# Tuning an antibody against NblA

The starting design is an antibody Fv modelled against the phycobilisome degradation protein NblA from Oscillatoria, lying across a mostly helical surface.

Target sequence: MISDIIKQVLQTGYLSVTTEQKLRLMFENCSTLEELDALSDLQEAILSGQVTRDLCVNAYERGSVAVE

Starting design: VH: EVQLVESGGGLVQPGGSLRLSCAASGFTLSSYLMHWVRQAPGKGLEWVASIRAVFGFTSYADSVKGRFTISADTSKNTAYLQMNSLRAEDTAVYYCARDPRERISGFGSVIGGFAYWGQGTLVTVSS VL: DIQMTQSPSSLSASVGDRVTITCRASQSISDYLAWYQQKPGKAPKLLIYSADTLESGVPSRFSGSRSGTDFTLTISSLQPEDFATYYCQQYDSTPFTFGQGTKVEIK

Computed backbone of the complex, before any changes:
């Protein structure tokens, strides 16, 4: 469940690229109000600094920067 | 005061493109789930798309998947709806709406309904 | 997808009448139902959320109730400004869906 994933992220304080992609796909397919609520908790934790988001500018953009 | 102002509607030919804007004031757009809802003339309401701007997470109605893209520019406090491959059945007034009030859901209340709507912008797809 | 079936499609009533509009969900949505009022040329206005909770500033003649997957909007004493179209909406899960609407005409 999306809420279980978010609880683990809140406990570890780290949101990986892989986990963020799972949350994105779950949001795209079907989102219950409970899941939307849990995403709000995660959002607040990121904005407050409790959770560090892995800033993947995506593989294409990183490749471009490395070439230059 | 919370305000939402849509713009960018107009007349466009089938197969054409149009970009709608929803300028938000009185709140930080990235703190909320934002929606586009449309209403064909004389018809009911249809949810089109939602975005959580902090993450860039998006969700779409089946009727618009692959043709419409919802996005946000948090620095401008503005949401967008890029509409491509427009069809006659996309003719509607397009509203943006905000998910309910600030975070009260964590205290046993699941708030819902769209409390804030813009005035709407008309999109007409016609030859 | 959760289908919302609203009835009646339209009704005519006199000022002072009690008006009842119903909405049925195709599956359980708990209490995650909203009622909206829409007047011609205007955006929808939220009346009721969580099935029975009145939005701030909404007159107390409006009320909502739930029985299982059946939801009811009641206007206890219809006023001239209540001429409008009313929609239910489930917000339990995406895609969020609306009933087809009920047009209330004042006789």
């Amino acid at each position: 469940m999306i809420s279980d994933i978010i609880k683990q992220v809140l406990q570890t304080g780290y949101l990986s690229v892989t986990t963020e992609q799972k949350l994105r796909l779950m949001f795209e397919n079907c989102s219950t109000l409970e899941e939307l609520d849990a995403l709000s908790d995660l959002q607040e934790a990121i904005l407050s600094g409790q959770v560090t988001r892995d800033l993947c500018v995506n593989a294409y953009e990183r490749g471009s920067v490395a070439v230059e | 005061e919370v305000q939402l102002v849509e713009s960018g509607g107009g007349l466009v030919q089938p197969g054409g493109s149009l970009r709608l804007s929803c300028a938000a004031s009185g709140f930080t757009l990235s703190s909320y789930l934002m929606h586009w809802v449309r209403q064909a003339p004389g018809k009911g309401l249809e949810w089109v798309a939602s975005i959580r701007a902090v993450f860039g997470f998006t969700s779409y109605a089946d009727s618009v998947k692959g043709r419409f893209t919802i996005s946000a520019d948090t620095s401008k406090n503005t949401a967008y709806l890029q509409m491509n491959s427009l069809r006659a059945e996309d003719t509607a007034v397009y509203y943006c709406a905000r998910d309910p009030r600030e975070r009260i859901s964590g205290f046993g209340s699941v708030i819902g309904g769209f409390a804030y709507w813009g005035q709407g912008t008309l999109v007409t797809v016609s030859s | 997808d959760i289908q919302m079936t609203q009835s009646p499609s339209s009704l005519s009533a006199s000022v002072g009448d009690r008006v009842t509009i119903t909405c049925r969900a195709s599956q359980s949505i708990s209490d995650y139902l909203a009622w909206y009022q829409q007047k011609p040329g205007k955006a929808p206005k939220l009346l009721i959320y969580s099935a029975d909770t009145l939005e701030s500033g909404v007159p107390s003649r409006f009320s909502g109730s739930r029985s299982g997957t059946d939801f009811t909007l009641t206007i206890s004493s219809l006023q001239p400004e209540d001429f409008a179209t009313y929609y239910c909406q489930q917000y339990d899960s995406t895609p969020f869906t609306f009933g087809q609407g009920t047009k209330v005409e004042i006789k």

Binder residues carry H: for the heavy chain or L: for the light chain, and target residues have no prefix. Numbering runs sequentially along each chain, without an antibody numbering scheme. All structures here are predictions, and the binding outcomes are computed from them, not measured.

CDR-H2 lays H:F55 against L42, Q43 and I46, and H:F57 against E20, L23, R24, F27 and L39. CDR-H1 reaches F27, L36 and Q43, while H:R103 in CDR-H3 forms salt bridges with D41 and E44. The light chain meets the stretch from S31 to L33. Each trial is built on and compared with the working design, the best one so far.

## Trial 1: H:S105G + H:V110K

Problem: What happens when CDR-H3 takes both H:S105G and H:V110K?

Solution: The pair is expected to enhance affinity and becomes the working design. Position H:105 makes no steady target contact before or after. H:V110 packs on L33, whereas the lysine hydrogen-bonds to D37 through its backbone.

The pose shifts: H:I111 takes up packing on L33 and H:R52 gains F27 and L39, while H:L33 loses L36 and L:S93 loses T32. This reseating may explain the gain, but neither substitution can be credited alone.

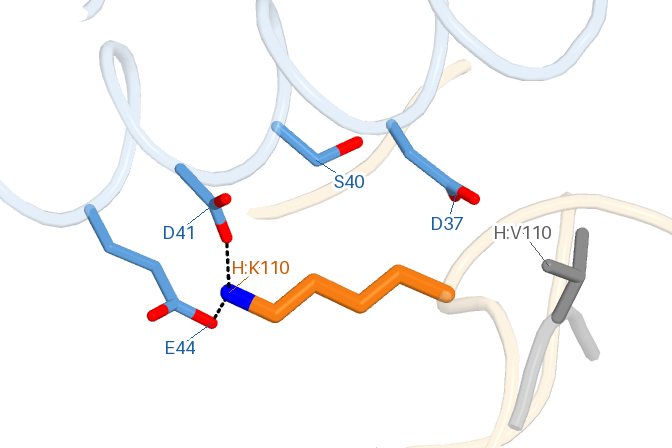
H:V110K near D37, S40, D41 and E44, with the old binder overlaid on the new pose, the old side chain gray, the new one orange and target residues blue. The close-ups each come from a single predicted structure, whose polar contacts are dashed; the text goes by what most predictions agree on, which may be fewer bonds.

## Trial 2: H:F55L

Problem: Can leucine stand in for phenylalanine in CDR-H2 through H:F55L?

Solution: A large reduction in affinity is expected. Leucine keeps the backbone bond to R24 and the packing on L42, Q43 and I46, even adding a Q43 bond and contact with R53. Elsewhere, however, H:L33 and H:R52 lose F27, and H:S31 loses its bond to Q43. The aromatic ring may help seat the neighboring residues.

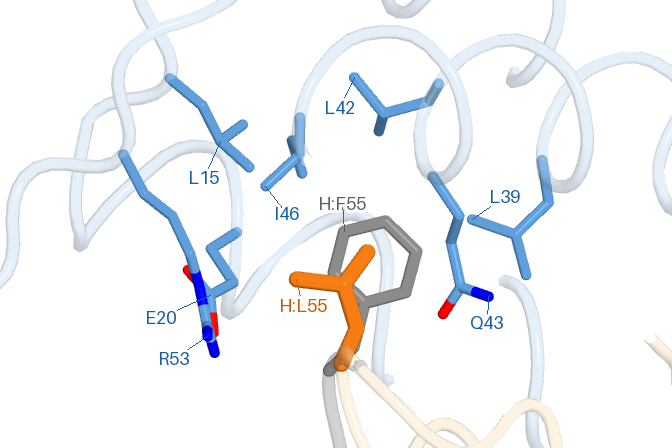
H:F55L with L42, Q43, I46 and R53.

## Trial 3: H:L33E

Problem: How does an acidic side chain fare in CDR-H1 with H:L33E?

Solution: It is expected to reduce affinity sharply. The leucine packs on F27, but with glutamate no reliable pose emerges. A carboxylate against a phenyl ring probably gives up water without finding a polar partner.

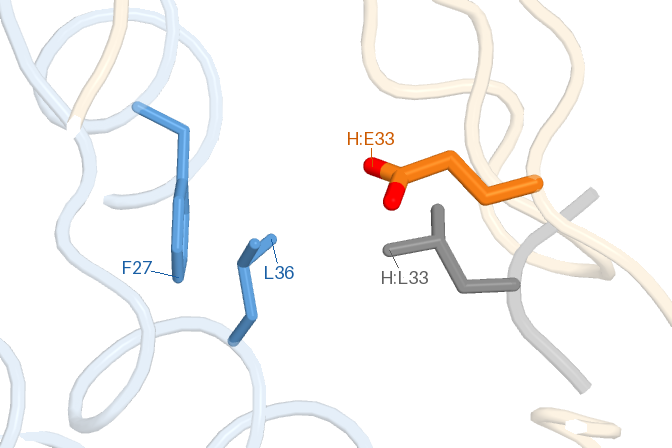
H:L33E with F27 and L36.

## Trial 4: H:F57W

Problem: What does the larger ring of H:F57W do in CDR-H2?

Solution: Expected affinity falls steeply. Tryptophan keeps the packing on E20, L23, R24 and F27 and adds L39. Yet H:F55 and H:G56 both lose their backbone bonds to R24, and H:R52 stops packing on S40. The extra bulk seems to displace the loop.

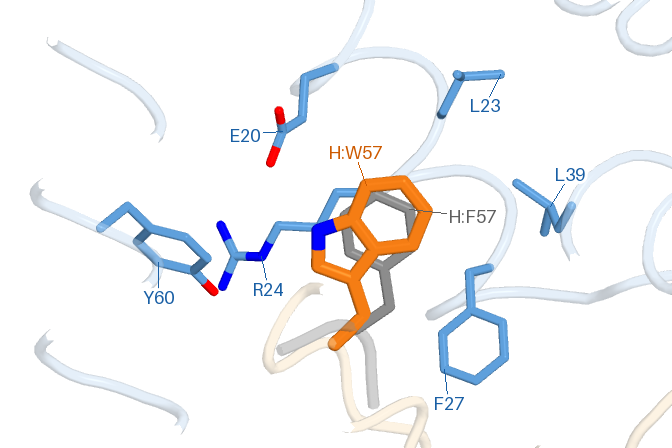
H:F57W with E20, L23, R24, F27 and L39.

## Trial 5: H:S50G + L:D92S

Problem: What follows from H:S50G in CDR-H2 together with L:D92S in CDR-L3?

Solution: Together they are expected to reduce affinity greatly. In the working design, H:S50 only grazes F27, and L:D92 bonds backbone to backbone with L33. The variant cannot be placed with confidence. Serine could make the same backbone bond, so these contacts do not explain the loss.

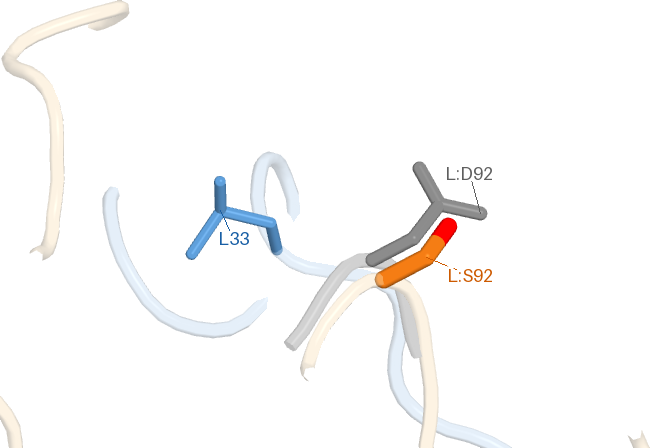
L:D92S with the target's L33.

## Trial 6: L:T94I

Problem: How does CDR-L3 respond to L:T94I?

Solution: The expected loss of affinity is large. Threonine holds the backbone of S31, in a target loop, through both its own backbone and its hydroxyl. Isoleucine is similarly branched but lacks the hydroxyl, a plausible reason why no dependable pose is found.

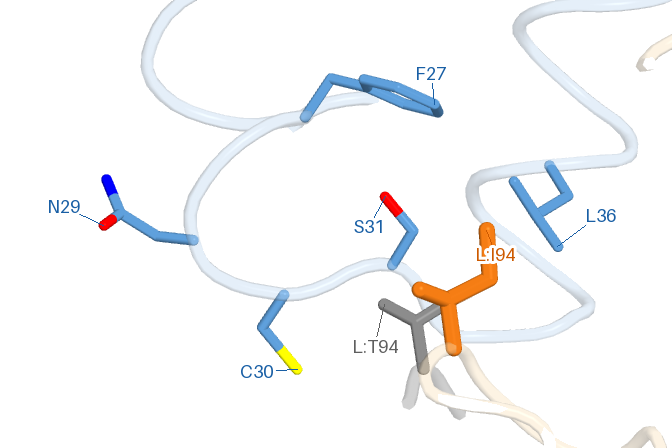
L:T94I with F27, N29, C30, S31 and L36.

## Trial 7: H:S109T + L:S93D

Problem: What comes of combining H:S109T in CDR-H3 with L:S93D in CDR-L3?

Solution: This combination is expected to reduce affinity severely. H:S109 packs on and hydrogen-bonds to D37, while L:S93 brushes C30, S31 and T32. The variant's pose is uncertain. Either the added methyl or the new charge could be responsible.

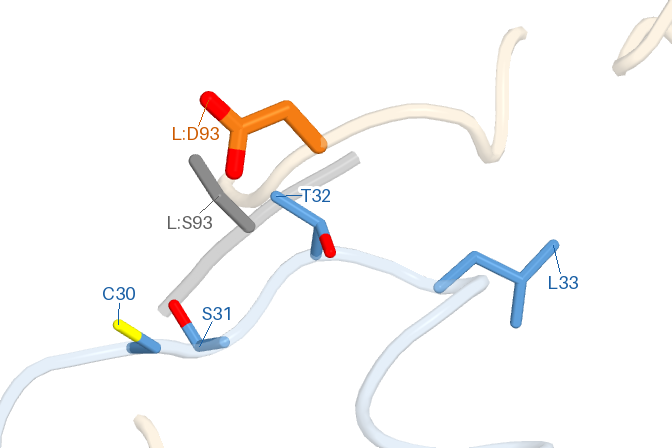
L:S93D with C30, S31, T32 and L33.

## Trial 8: H:F57I

Problem: Can a branched aliphatic side chain serve in CDR-H2 through H:F57I?

Solution: Affinity is expected to drop sharply, and no trustworthy pose results. Phenylalanine spans E20, L23, R24 and F27 along a target helix, which isoleucine probably cannot cover. Taken with the tryptophan result, this suggests a need for a particular size and shape.

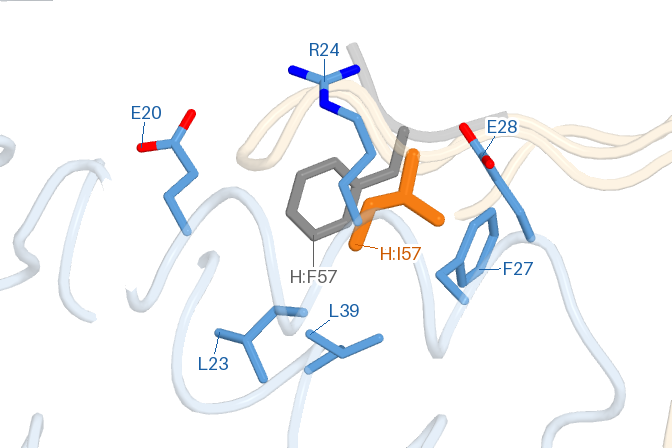
H:F57I overlaid on the working design's pose, with E20, L23, R24 and F27.

## Trial 9: H:T58K + H:S59T

Problem: What is the effect of the adjacent CDR-H2 substitutions H:T58K + H:S59T?

Solution: They are expected to reduce affinity by a wide margin. H:T58 lies at the fringe of F27 and E28, and H:S59 packs on F27. With both changed, the complex has no convincing arrangement. Crowding near F27 is possible, but the two effects cannot be separated.

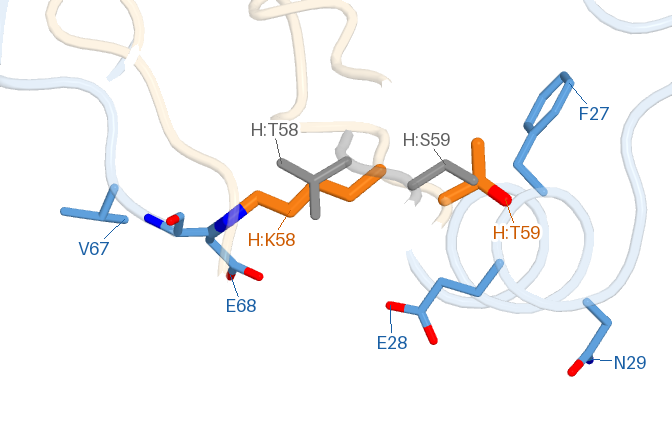
H:T58K + H:S59T with F27, E28 and N29.

## Trial 10: L:T94N

Problem: What if CDR-L3 carries a polar amide, as in L:T94N?

Solution: Much lower affinity is expected. No reliable pose replaces the one in which threonine bonds to S31. Asparagine can donate hydrogen bonds, but with different reach and geometry. Alongside isoleucine, it suggests that neither branching nor polarity alone reproduces threonine's fit.

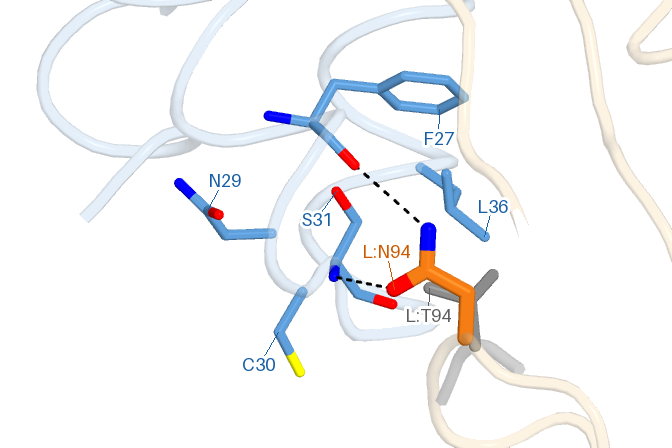
L:T94N with F27, N29, C30, S31 and L36.

## Trial 11: H:R52E + H:F55N

Problem: How does CDR-H2 fare with H:R52E + H:F55N?

Solution: The pair is expected to reduce affinity heavily, and its pose is unresolved. H:R52 packs on F27, L39 and S40 and hydrogen-bonds to S40 and the L36 backbone. H:F55 covers L42, Q43 and I46. Both replacements are shorter and offer less nonpolar surface to these partly hydrophobic sites, so either could be costly.

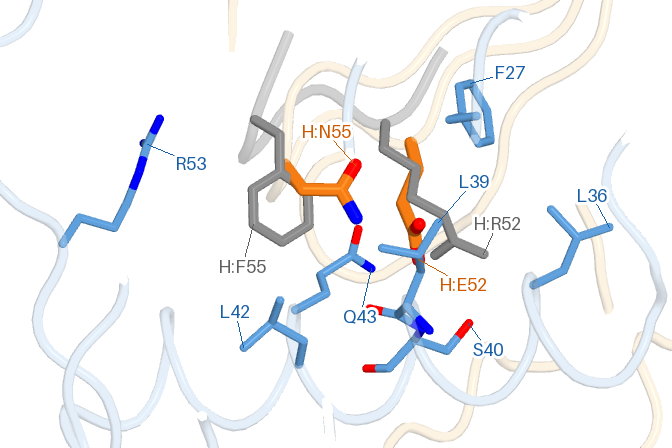
H:R52E + H:F55N overlaid on the working design's pose, with F27, L36, L39, S40, L42 and Q43.

## Trial 12: H:S31T

Problem: What does the extra methyl of H:S31T do in CDR-H1?

Solution: It is expected to reduce affinity. The backbone bond to Q43 survives, and L:S93 regains T32. However, H:R52 loses its packing on F27 and L39 and its bond to L36. The cost appears indirect, perhaps arising from a change in how the loops sit.

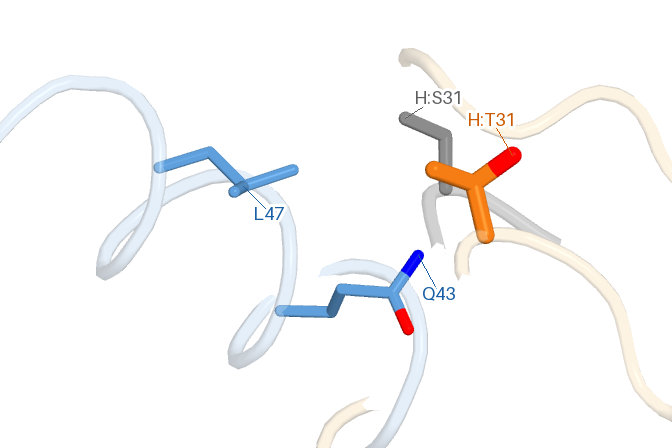
H:S31T with Q43 and L47.

## Trial 13: H:F55V

Problem: What happens with valine in CDR-H2, through H:F55V?

Solution: Expected affinity is far lower, and the variant has no credible placement. Valine is probably too short to cover L42, Q43 and I46 as phenylalanine does. Together with the leucine result, this suggests that hydrophobicity alone is insufficient here.

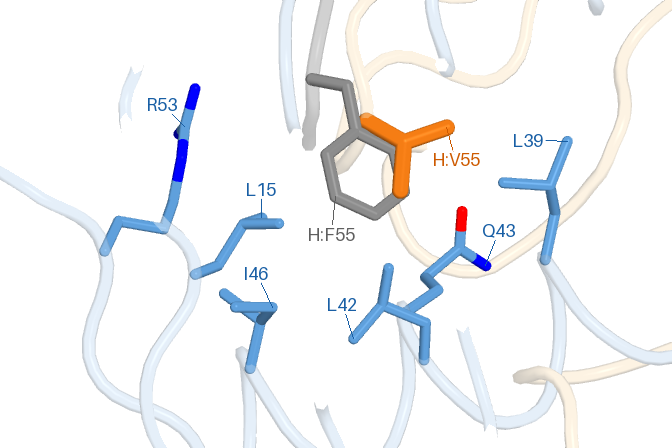
H:F55V overlaid on the working design's pose, with L42, Q43, I46 and R53.

## Trial 14: H:Y32Q + H:S50L

Problem: What results from H:Y32Q in CDR-H1 alongside H:S50L in CDR-H2?

Solution: A major reduction in affinity is expected, with no dependable pose. The original residues make only glancing contact, H:Y32 with Q43 and H:S50 with F27, which does little to explain the result. One or both may support the shape of the loops.

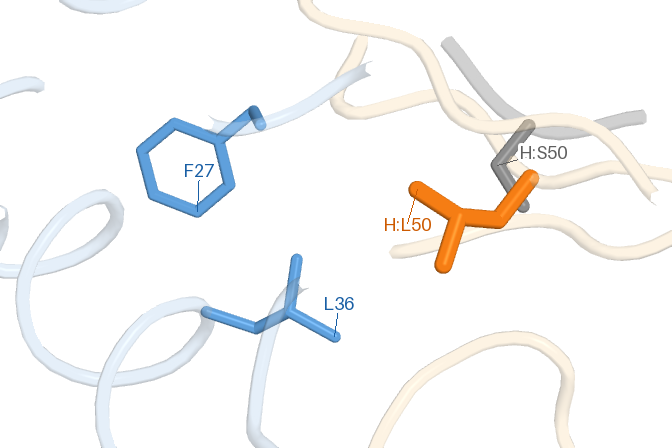
H:S50L with F27 and L36.

## Trial 15: H:R52K + L:S93H

Problem: How do H:R52K in CDR-H2 and L:S93H in CDR-L3 work together?

Solution: They are expected to reduce affinity drastically, and the pose becomes uncertain. Lysine keeps arginine's charge but concentrates it near the nonpolar F27 and L39, and may not reproduce the bonds to L36 and S40. Histidine adds bulk where serine skims C30 to T32. Either could account for the loss.

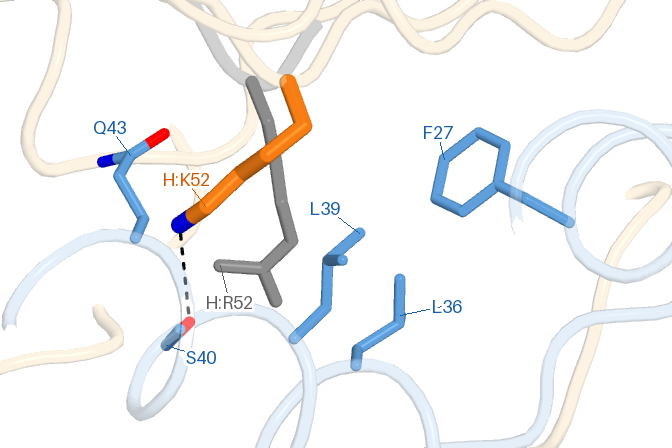
H:R52K with F27, L36, L39, S40 and Q43.

## Trial 16: H:R52M

Problem: What does an uncharged side chain do in CDR-H2 with H:R52M?

Solution: H:R52M is expected to enhance affinity and joins the working design. Methionine keeps the packing on F27, L39 and S40 while giving up arginine's hydrogen bonds. H:V54 gains a backbone bond to Q43 as H:S31 loses one, and H:S59 now bonds to the F27 backbone.

A long, flexible side chain probably fills this site without the cost of burying a charge. That fits the glutamate and lysine results, although each came with a second substitution.

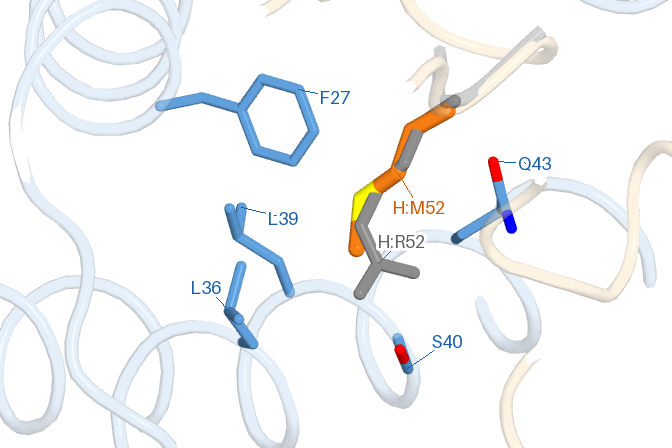
H:R52M with F27, L36, L39, S40 and Q43.

## Trial 17: H:G56M + H:F57V

Problem: What happens when bulk moves along CDR-H2 through H:G56M + H:F57V?

Solution: Affinity is expected to fall a long way. Glycine's backbone bond to R24 disappears, and methionine finds no steady contact. Valine packs on F27 and L39 but misses phenylalanine's E20, L23 and R24. H:F55 gains L15, E20 and L39, while H:L33 and H:M52 lose F27 and H:S59 loses its bond there. The loop appears to settle differently, through either substitution or both.

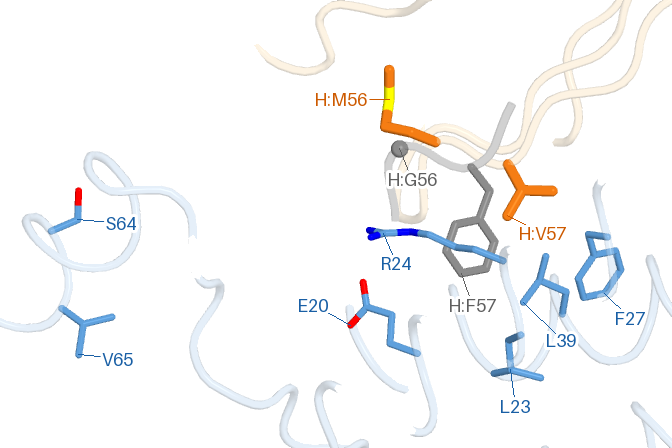
H:G56M + H:F57V with E20, L23, R24, F27 and L39.

## Trial 18: H:S30A

Problem: What does removing a CDR-H1 hydroxyl with H:S30A do?

Solution: Expected affinity is essentially unchanged, and the working design keeps serine. Alanine preserves the backbone bond to Q43 and the packing on L47, so the hydroxyl seems dispensable. H:R103 loses its salt bridge with E44 at little apparent cost.

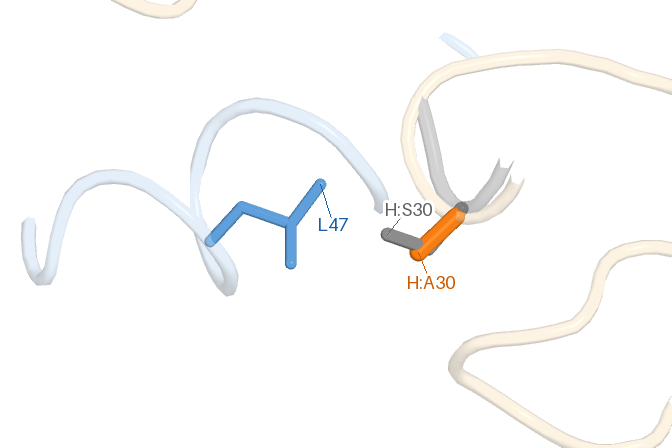
H:S30A with L47.

## The resulting design

The best design carries H:S105G + H:V110K + H:R52M. It is expected to enhance affinity greatly over the start, and its predicted interface is moderately confident.

Final design: VH: EVQLVESGGGLVQPGGSLRLSCAASGFTLSSYLMHWVRQAPGKGLEWVASIMAVFGFTSYADSVKGRFTISADTSKNTAYLQMNSLRAEDTAVYYCARDPRERIGGFGSKIGGFAYWGQGTLVTVSS VL: DIQMTQSPSSLSASVGDRVTITCRASQSISDYLAWYQQKPGKAPKLLIYSADTLESGVPSRFSGSRSGTDFTLTISSLQPEDFATYYCQQYDSTPFTFGQGTKVEIK

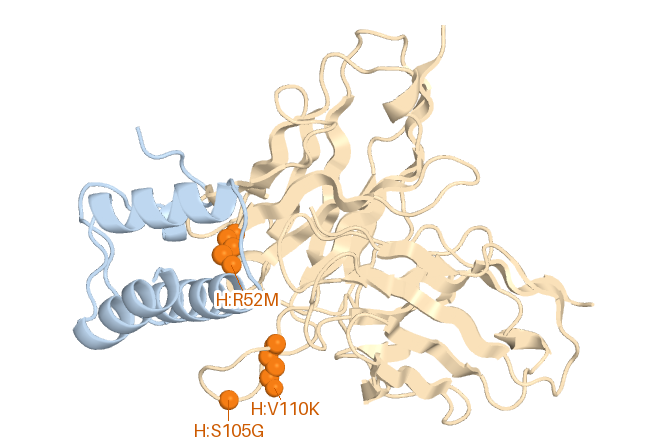
The whole final complex, with the target pale blue, the binder pale orange and side chains that differ from the start as orange spheres.

## What the target wants

The predictions favor nonpolar packing around F27, with leucine at H:33 and methionine at H:52. They favor phenylalanine at H:55, over L42, Q43 and I46, and at H:57, along the helix from E20 to F27. Between the two rings, H:G56 supplies a backbone bond to R24.

At the edges, they favor threonine at L:94 to hold S31 and serine over threonine at H:31, while H:30 accepts serine or alanine. CDR-H3 does better with H:G105 and H:K110 together, in a pose where H:K110 meets D37 and H:I111 covers L33.

The predictions argue against placing charge beside F27, resizing either phenylalanine or replacing L:T94 with isoleucine or asparagine. They also disfavor substitutions that keep their own contacts while pulling neighbors away from F27 or R24.